The target was a bacterial DUF2442 domain-containing protein, possibly represented here by just one domain. Its binding site consisted mostly of loops and short helical stretches, where aromatic and aliphatic side chains lay alongside acidic ones.

Target sequence: MHEVKNALYIKEYIIEIEFENGKKKRIDFKKFLYGEVFEPLNSLKKFKNFRIDKQLGTIVWDTGADFCPDFLYSYMEKIKESQVS

The binder was a nanobody of 125 residues, numbered sequentially along the chain rather than by an antibody convention.

Starting sequence: QVQLVESGGGLVQAGGSLRLACIASGRLFSGLAMAWFRQAPGKEREFVAAISSSRGDTYYGESVKGRFTISRDNAKNTVYLQMNRLKPEDTAVYFCAASYLSRSYLTESRAYIFWGQGTQVTVSS

The predicted pose of the binder on its target:
């Protein structure tokens, strides 16, 4: 199991996730923010208000949303940094 | 994109057993929470069982607790529902579902964003 150690807001819907093994990934969460549980996080104010829950070992929001840490670890997305405005 | 395909449904006498399987396409299976829901004609969809991705924690609806067992085989991208001591009231279409969520709302249908087409289970008296 790959637990999340830290998270850092970057911009828009991008958060940098640091795992317990030292790996860091920048993930664009926008494509996941649908359905009753995740839809409220389309508000950037709410989206930026996250924390790491040490018991769950992952990123959580006060809206009740979270993500499975192994999902975040296994998710493969190419973010083209040169296209960042 | 995750596609879920159920199998193992059918007709069984009361007191009998069935094992449902749900095969997931895609590389993300090990990171998904998986669940079974069921819907009988004229009734609302009911939570049956769920299994979390990382710790394999299991959750059961009260009507099936002690009789049904959910399990997963990440090497085969498959989640199973072992159904024992079946009753006529277990008759329903059984749906496999998946979510990105770690542990929140796993007993609620709103947590799940990927759904299979369902498999019919009919328990005769």
């Amino acid at each position: 199991m790959h637990e999340v150690k830290n998270a850092l807001y970057i911009k828009e819907y991008i958060i940098e996730i640091e795992f317990e093994n030292g790996k860091k990934k920048r993930i664009d969460f926008k494509k996941f923010l649908y359905g009753e549980v995740f839809e409220p996080l389309n508000s950037l104010k709410k989206f930026k208000n996250f924390r790491i829950d040490k018991q769950l070992g992952t990123i959580v929001w006060d809206t009740g949303a979270d993500f499975c840490p192994d999902f975040l670890y296994s998710y493969m997305e190419k973010i083209k940094e040169s296209q960042v405005s | 994109q995750v596609q879920l395909v159920e199998s193992g449904g059918g007709l069984v006498q009361a007191g009998g057993s069935l094992r449902l399987a749900c095969i997931a396409s895609g590389r993300l299976f090990s990171g998904l929470a998986m669940a079974w829901f069921r819907q009988a004609p004229g009734k609302e969809r009911e939570f049956v069982a769920a299994i979390s991705s990382s710790r394999g924690d299991t959750y059961y609806g009260e009507s099936v607790k002690g009789r049904f067992t959910i399990s997963r085989d990440n090497a085969k991208n498959t989640v199973y529902l072992q159904m024992n001591r079946l009753k006529p009231e277990d008759t329903a279409v059984y749906f496999c579902a998946a979510s990105y969520l770690s542990r929140s709302y796993l007993t609620e249908s709103r947590a799940y964003i990927f759904w299979g087409q369902g498999t019919q289970v009919t328990v005769s008296s």

None of these binders was made or assayed, and every structure and binding effect is a prediction. In the starting model, CDR3 lay across the target's Phe32 to Phe38 region and its Gly64 to Phe71 segment, with CDR1 and CDR2 at the edges. Each step was compared with the parent, meaning the best design up to that point.

## Step 1: Positions 55 and 105

R55G+Y105N gave a poorer predicted binder and was discarded. In the parent, Arg55 of CDR2 hydrogen-bonded to the backbone of target Gln55, and Tyr105 of CDR3 rested against target Val37 and Gly64. Glycine removed the first side chain entirely, while asparagine offered little nonpolar surface in place of the ring. The variant could not be positioned reliably on the target, and either replacement might have been responsible.

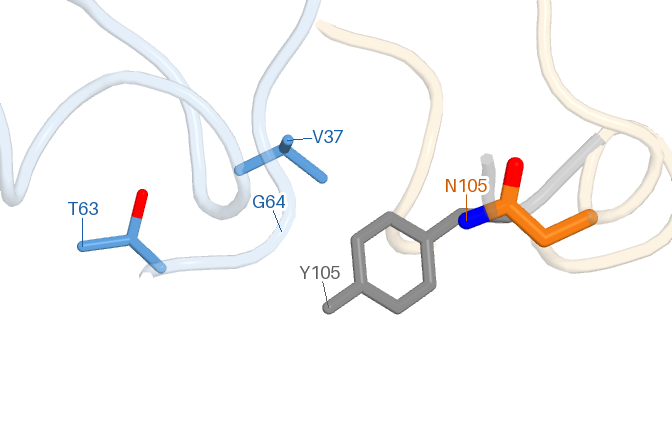
Y105N near target Val37, Thr63 and Gly64, with the old side chain in gray, the new one in orange and target residues in blue. Only one of the repeated predictions is pictured each time, with dashes for its possible hydrogen bonds; only those that persist from model to model count as bonds in the text.

## Step 2: Positions 100 and 101

Y100L+L101D underperformed in silico and was dropped. Tyr100 of CDR3 had sat among target Phe32, Phe38, Phe67 and Phe71, forming a backbone-to-backbone hydrogen bond with target Cys68. Its neighbor Leu101 had covered target Val37, Phe38, Ala65 and Asp66. No trustworthy binding mode emerged for the variant. Leucine may have filled the aromatic cluster poorly, and aspartate would have brought a negative charge to a largely hydrophobic patch beside an acidic residue.

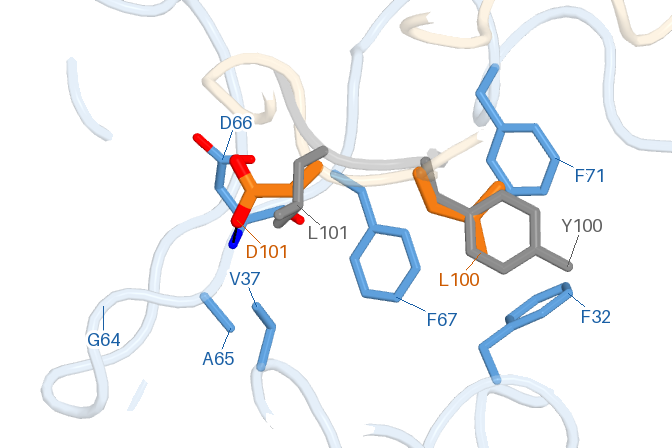
Y100L+L101D with target Phe32, Val37, Ala65, Asp66, Phe67 and Phe71.

## Step 3: Position 105

On its own, Y105R was predicted to be harmful, so the tyrosine stayed. The parent's ring had lain against target Val37 and Gly64, whereas the arginine variant had no dependable placement. Valine and glycine side chains offer nothing to pair with a charge, which suggested that this surface suited a flat ring better than a flexible cation.

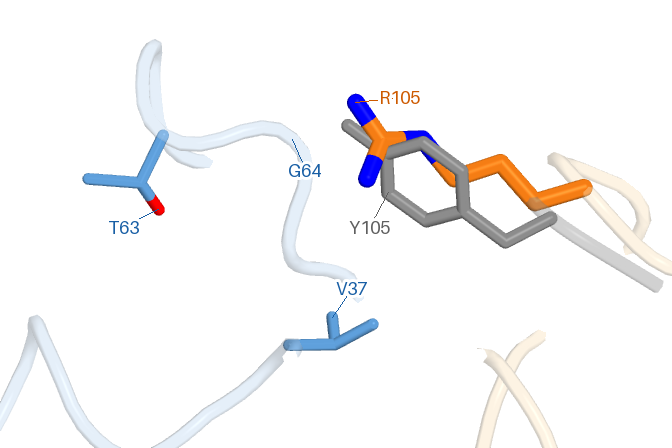
Y105R beside target Val37, Thr63 and Gly64.

## Step 4: Positions 101 and 110

The CDR3 pair L101W+R110K was a poorer predicted binder and was rejected. Leu101 had fitted against target Val37, Phe38, Ala65 and Asp66, while Arg110 had leaned on target Glu36 and Val37. The variant's orientation was uncertain. Tryptophan may have been too bulky for the leucine's space, although lysine, which kept the charge but lacked arginine's flat guanidinium group, could also have contributed.

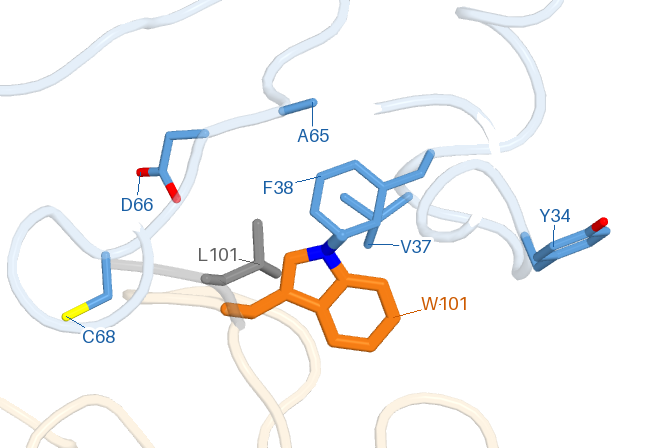
L101W among target Tyr34, Val37, Phe38, Ala65, Asp66 and Cys68.

## Step 5: Position 54

S54R in CDR2 left predicted binding about the same and was not adopted. Ser54 had touched target Met1 and hydrogen-bonded to target Asp70. Arginine kept the Met1 contact and reached further along the target, meeting Pro69, hydrogen-bonding to the His2 backbone and forming a salt bridge with Glu3. Binder Ser102 also gained a hydrogen bond to target Asp66. These additions may have been offset by losing the Asp70 bond and by the cost of immobilizing a long side chain.

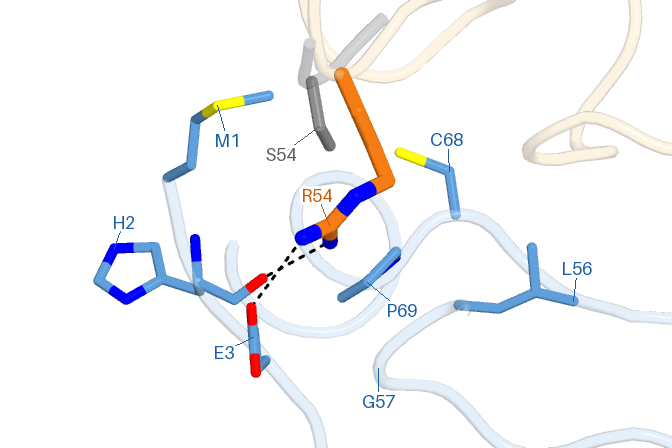
S54R near target Met1, His2, Glu3 and Pro69.

## Step 6: Positions 102 and 113

With S102R+I113T in CDR3, the nanobody underperformed in silico, and the parent was retained. The backbone of Ser102 had hydrogen-bonded to target Asp66, and Ile113 had rested on target Tyr34. The new complex was too uncertain for its contacts to be read. Arginine might have crowded the close approach to Asp66 despite its complementary charge, or threonine might have been too polar for the Tyr34 ring.

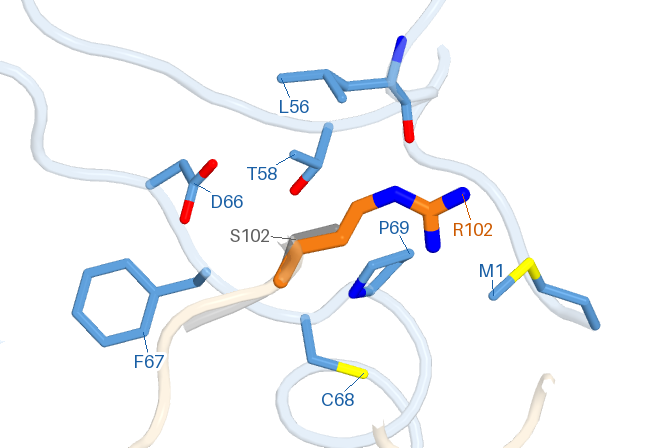
S102R with target Leu56, Thr58, Asp66, Phe67 and Cys68.

## Step 7: Positions 101 and 105

L101S+Y105N was predicted to be harmful and was set aside. Both original CDR3 residues had contacted target Val37, with Leu101 extending to target Phe38, Ala65 and Asp66, and Tyr105 to target Gly64. Small polar side chains would have left much of this surface uncovered, a plausible reason why no convincing complex was found. The shares of the two replacements could not be separated.

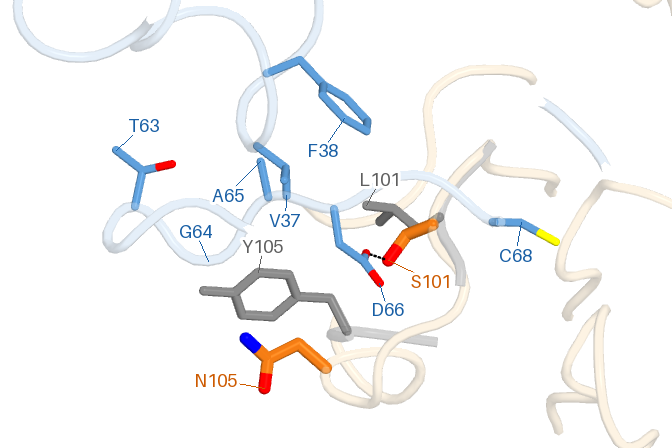
L101S+Y105N near target Val37, Phe38, Gly64, Ala65 and Asp66.

## Step 8: Position 113

I113F produced a poorer predicted binder and was not kept. Isoleucine had lain against target Tyr34, but the phenylalanine variant could not be placed with any certainty. Although aromatic rings often pair well, the result suggested that the space beside Tyr34 did not accommodate a larger, more rigid side chain.

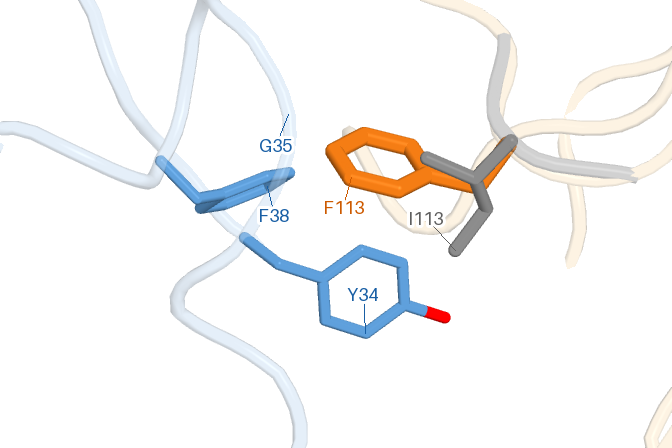
I113F, with the variant laid onto the parent's pose, beside target Tyr34, Gly35 and Phe38.

## Step 9: Positions 100 and 113

Y100F+I113V outperformed the parent in silico and took its place. Like the tyrosine, Phe100 nestled among target Phe32, Phe38, Phe67 and Phe71 and kept the backbone hydrogen bond with target Cys68. Val113 preserved the contact with target Tyr34. Elsewhere, Leu32 of CDR1 came against target Phe71, and binder Ser102 added a hydrogen bond to target Asp66.

Both replacements trimmed a side chain without changing its general character. Removing a hydroxyl from hydrophobic surroundings, or a little bulk beside Tyr34, may have let the loop settle more closely, but neither was tested alone.

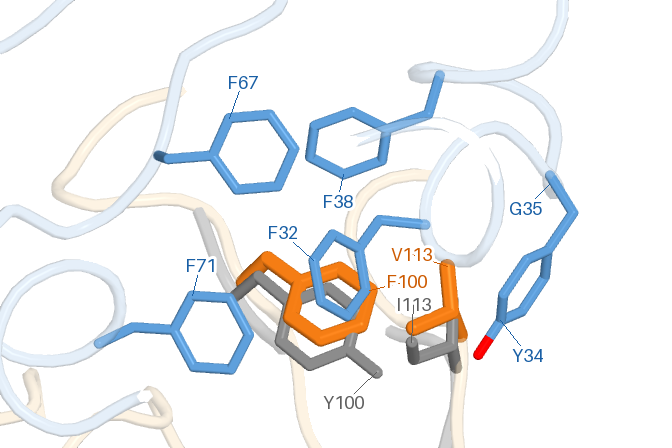
Y100F+I113V with target Phe32, Tyr34, Phe38, Phe67 and Phe71.

## Step 10: Position 102

The single replacement S102I was predicted to be harmful, and serine remained. In the new parent, Ser102 hydrogen-bonded to target Asp66 through both its backbone and its side chain, and it touched target Cys68. Isoleucine kept the backbone bond and the Cys68 contact but had no hydroxyl to offer the carboxylate. Together with step 6, this suggested a preference for a small hydrogen-bond donor here.

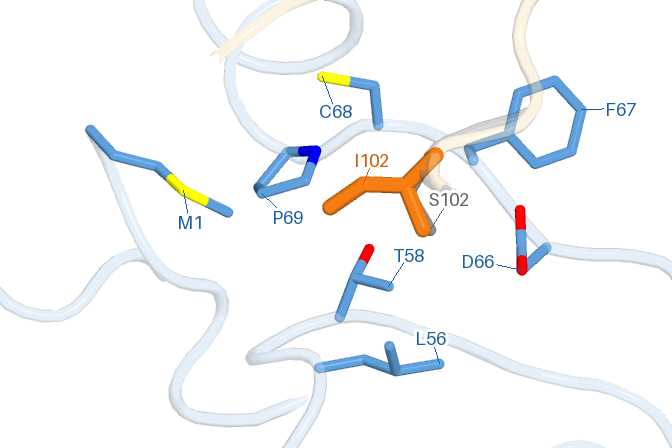
S102I near target Leu56, Thr58, Asp66 and Cys68.

## Step 11: Position 114

F114I, at the end of CDR3, made a better predicted binder and was carried forward. Both the old and the new side chain only grazed target Tyr34, so their own contacts did not explain the gain. Binder Phe100, however, now reached Tyr34 as well. The replacement may have acted indirectly, by adjusting how the loop presented that ring.

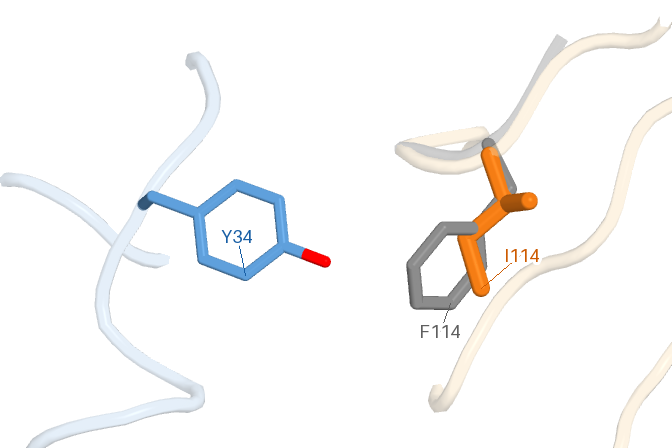
F114I beside target Tyr34.

## Step 12: Positions 53 and 99

S53G+S99T was predicted to be helpful, and this variant became the parent. Ser53 of CDR2 had rested against target Cys68, which glycine merely brushed. Ser99 of CDR3 had made no consistent contact, whereas threonine lightly touched target Phe38. Binder Arg110 also lost its contact with target Val37. These shifts did not account for the improvement. Glycine might have eased crowding, or the branched threonine might have steadied CDR3, but the pair was only tried together.

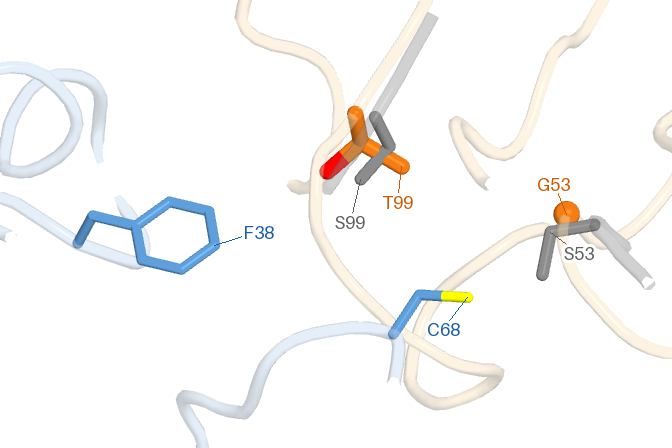
S53G+S99T with target Phe38 and Cys68.

## Step 13: Position 56

G56R was predicted to be harmless but brought no clear benefit, so it was left out. Neither residue at this CDR2 position made lasting contact with the target. The added positive charge apparently had no partner within reach, despite the acidic residues elsewhere in the site.

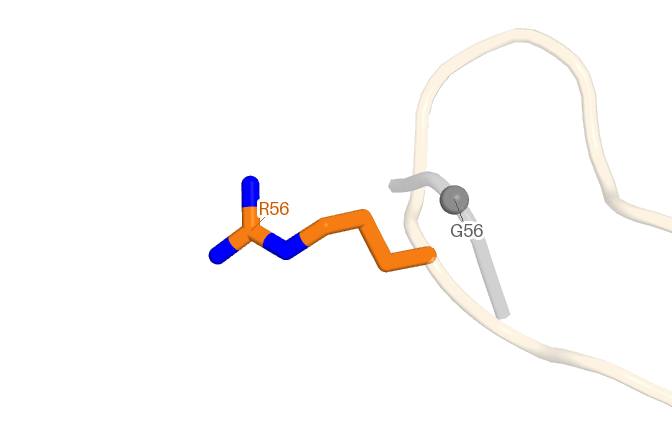
G56R, with no target residue close enough to be drawn.

## Step 14: Positions 29 and 113

F29W+V113Y gave a far poorer predicted binder and was discarded. In the parent, Phe29 of CDR1 lay against target Phe71 and Tyr75, and Val113 of CDR3 against target Tyr34 and Phe38. With both enlarged, the nanobody had no well-defined position on the target. A poor fit for tyrosine would agree with the phenylalanine result in step 8, although the tryptophan may have added to the loss.

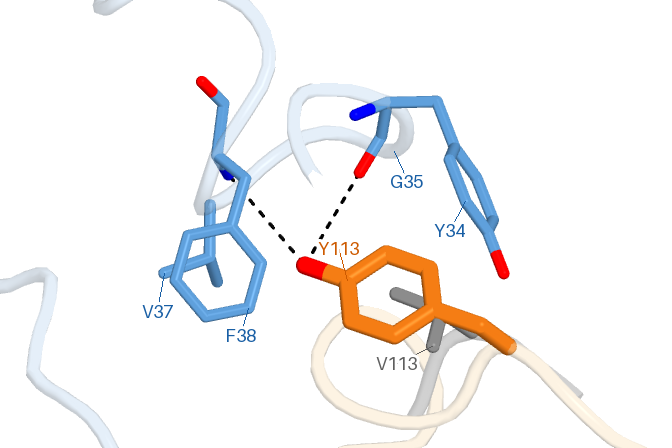
V113Y near target Tyr34, Gly35, Val37 and Phe38.

## Step 15: Positions 104 and 105

The CDR3 variant S104T+Y105F performed about as well as the parent in silico and did not replace it. Ser104 had only skimmed target Asp66, and threonine made similarly faint contact with target Gly64 and Asp66. Phe105 lay on target Gly64 just as the tyrosine had. Set against the asparagine and arginine variants, this suggested that the ring at position 105 mattered more than its hydroxyl.

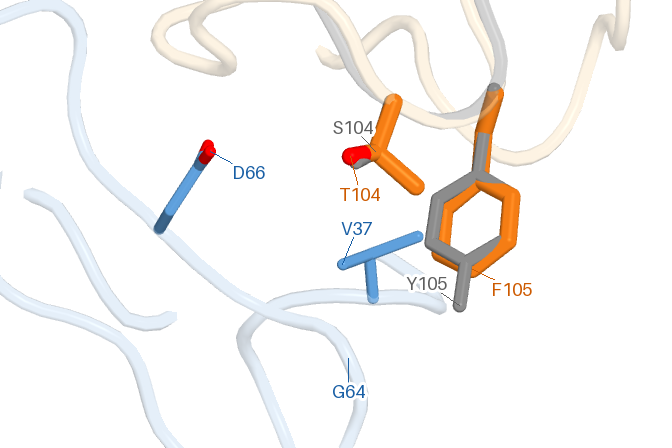
S104T+Y105F with target Val37, Gly64 and Asp66.

## Step 16: Position 104

Taken alone, S104T made no appreciable difference to predicted binding and was not retained. Serine and threonine both sat at the margin of target Asp66, where the extra methyl group found little to touch. This also made it unlikely that the previous step had concealed large opposing effects.

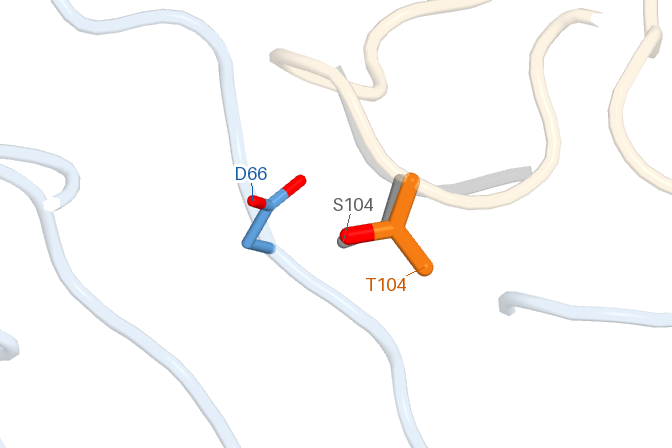
S104T beside target Asp66.

## Step 17: Position 27

R27V in CDR1 was predicted to be neutral, and the parent was kept. Arginine had made only glancing contact with target Met76, and valine made no persistent contact at all. Binder Ser54 gained a contact with target Pro69, without evident benefit. Neither length nor charge appeared important at this peripheral position.

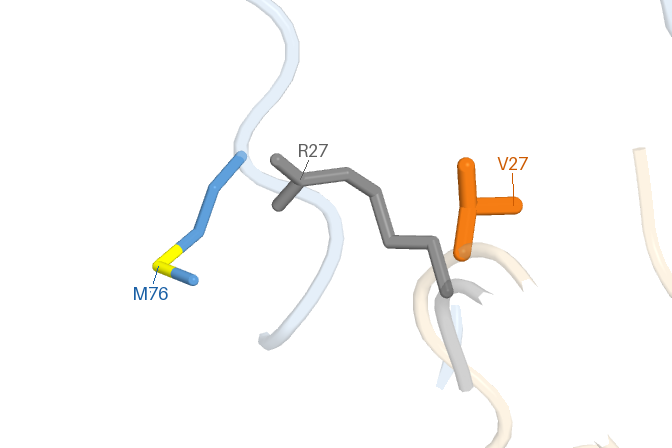
R27V near target Met76.

## The final design

The best design was the one obtained in step 12, carrying S53G+S99T+Y100F+I113V+F114I. It was a far better predicted binder than the starting nanobody, although confidence in its modelled interface was moderate.

Final sequence: QVQLVESGGGLVQAGGSLRLACIASGRLFSGLAMAWFRQAPGKEREFVAAISGSRGDTYYGESVKGRFTISRDNAKNTVYLQMNRLKPEDTAVYFCAATFLSRSYLTESRAYVIWGQGTQVTVSS

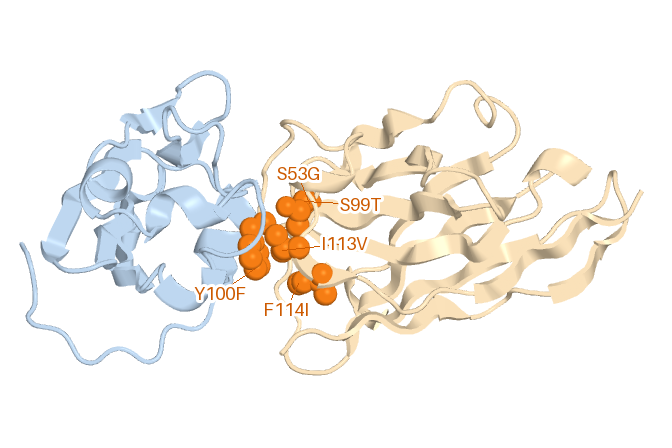
The whole final complex, with the target in pale blue, the binder in pale orange and side chains that differ from the start as orange spheres.

## What the predictions favored

The models centered the interface on binder positions 100 to 102. They favored phenylalanine at 100, set among target Phe32, Tyr34, Phe38, Phe67 and Phe71, with its backbone bonded to target Cys68. Leucine suited position 101, over target Val37, Phe38 and Ala65, although its alternatives were only tried in pairs. Position 102 favored serine, whose backbone and hydroxyl both engaged target Asp66.

Around this core, the predictions preferred an aromatic ring at binder position 105 against target Gly64, a compact aliphatic residue at 113 against target Tyr34 and Phe38, and isoleucine over phenylalanine at 114. Binder Phe29 and Leu32 covered target Phe71, while binder Ser54 bonded to target Asp70. Gly53 and Thr99 were favored as a pair.

The changes to avoid, according to these calculations, were aromatic rings at 113, larger side chains at 102, and charged or small polar residues in place of the hydrophobic ones at 101 and 105. The replacements tried at 27, 54, 56 and 104 made little difference. Overall, the predictions favored modest, mostly smaller side-chain replacements that preserved the hydrophobic core and its hydrogen bonds.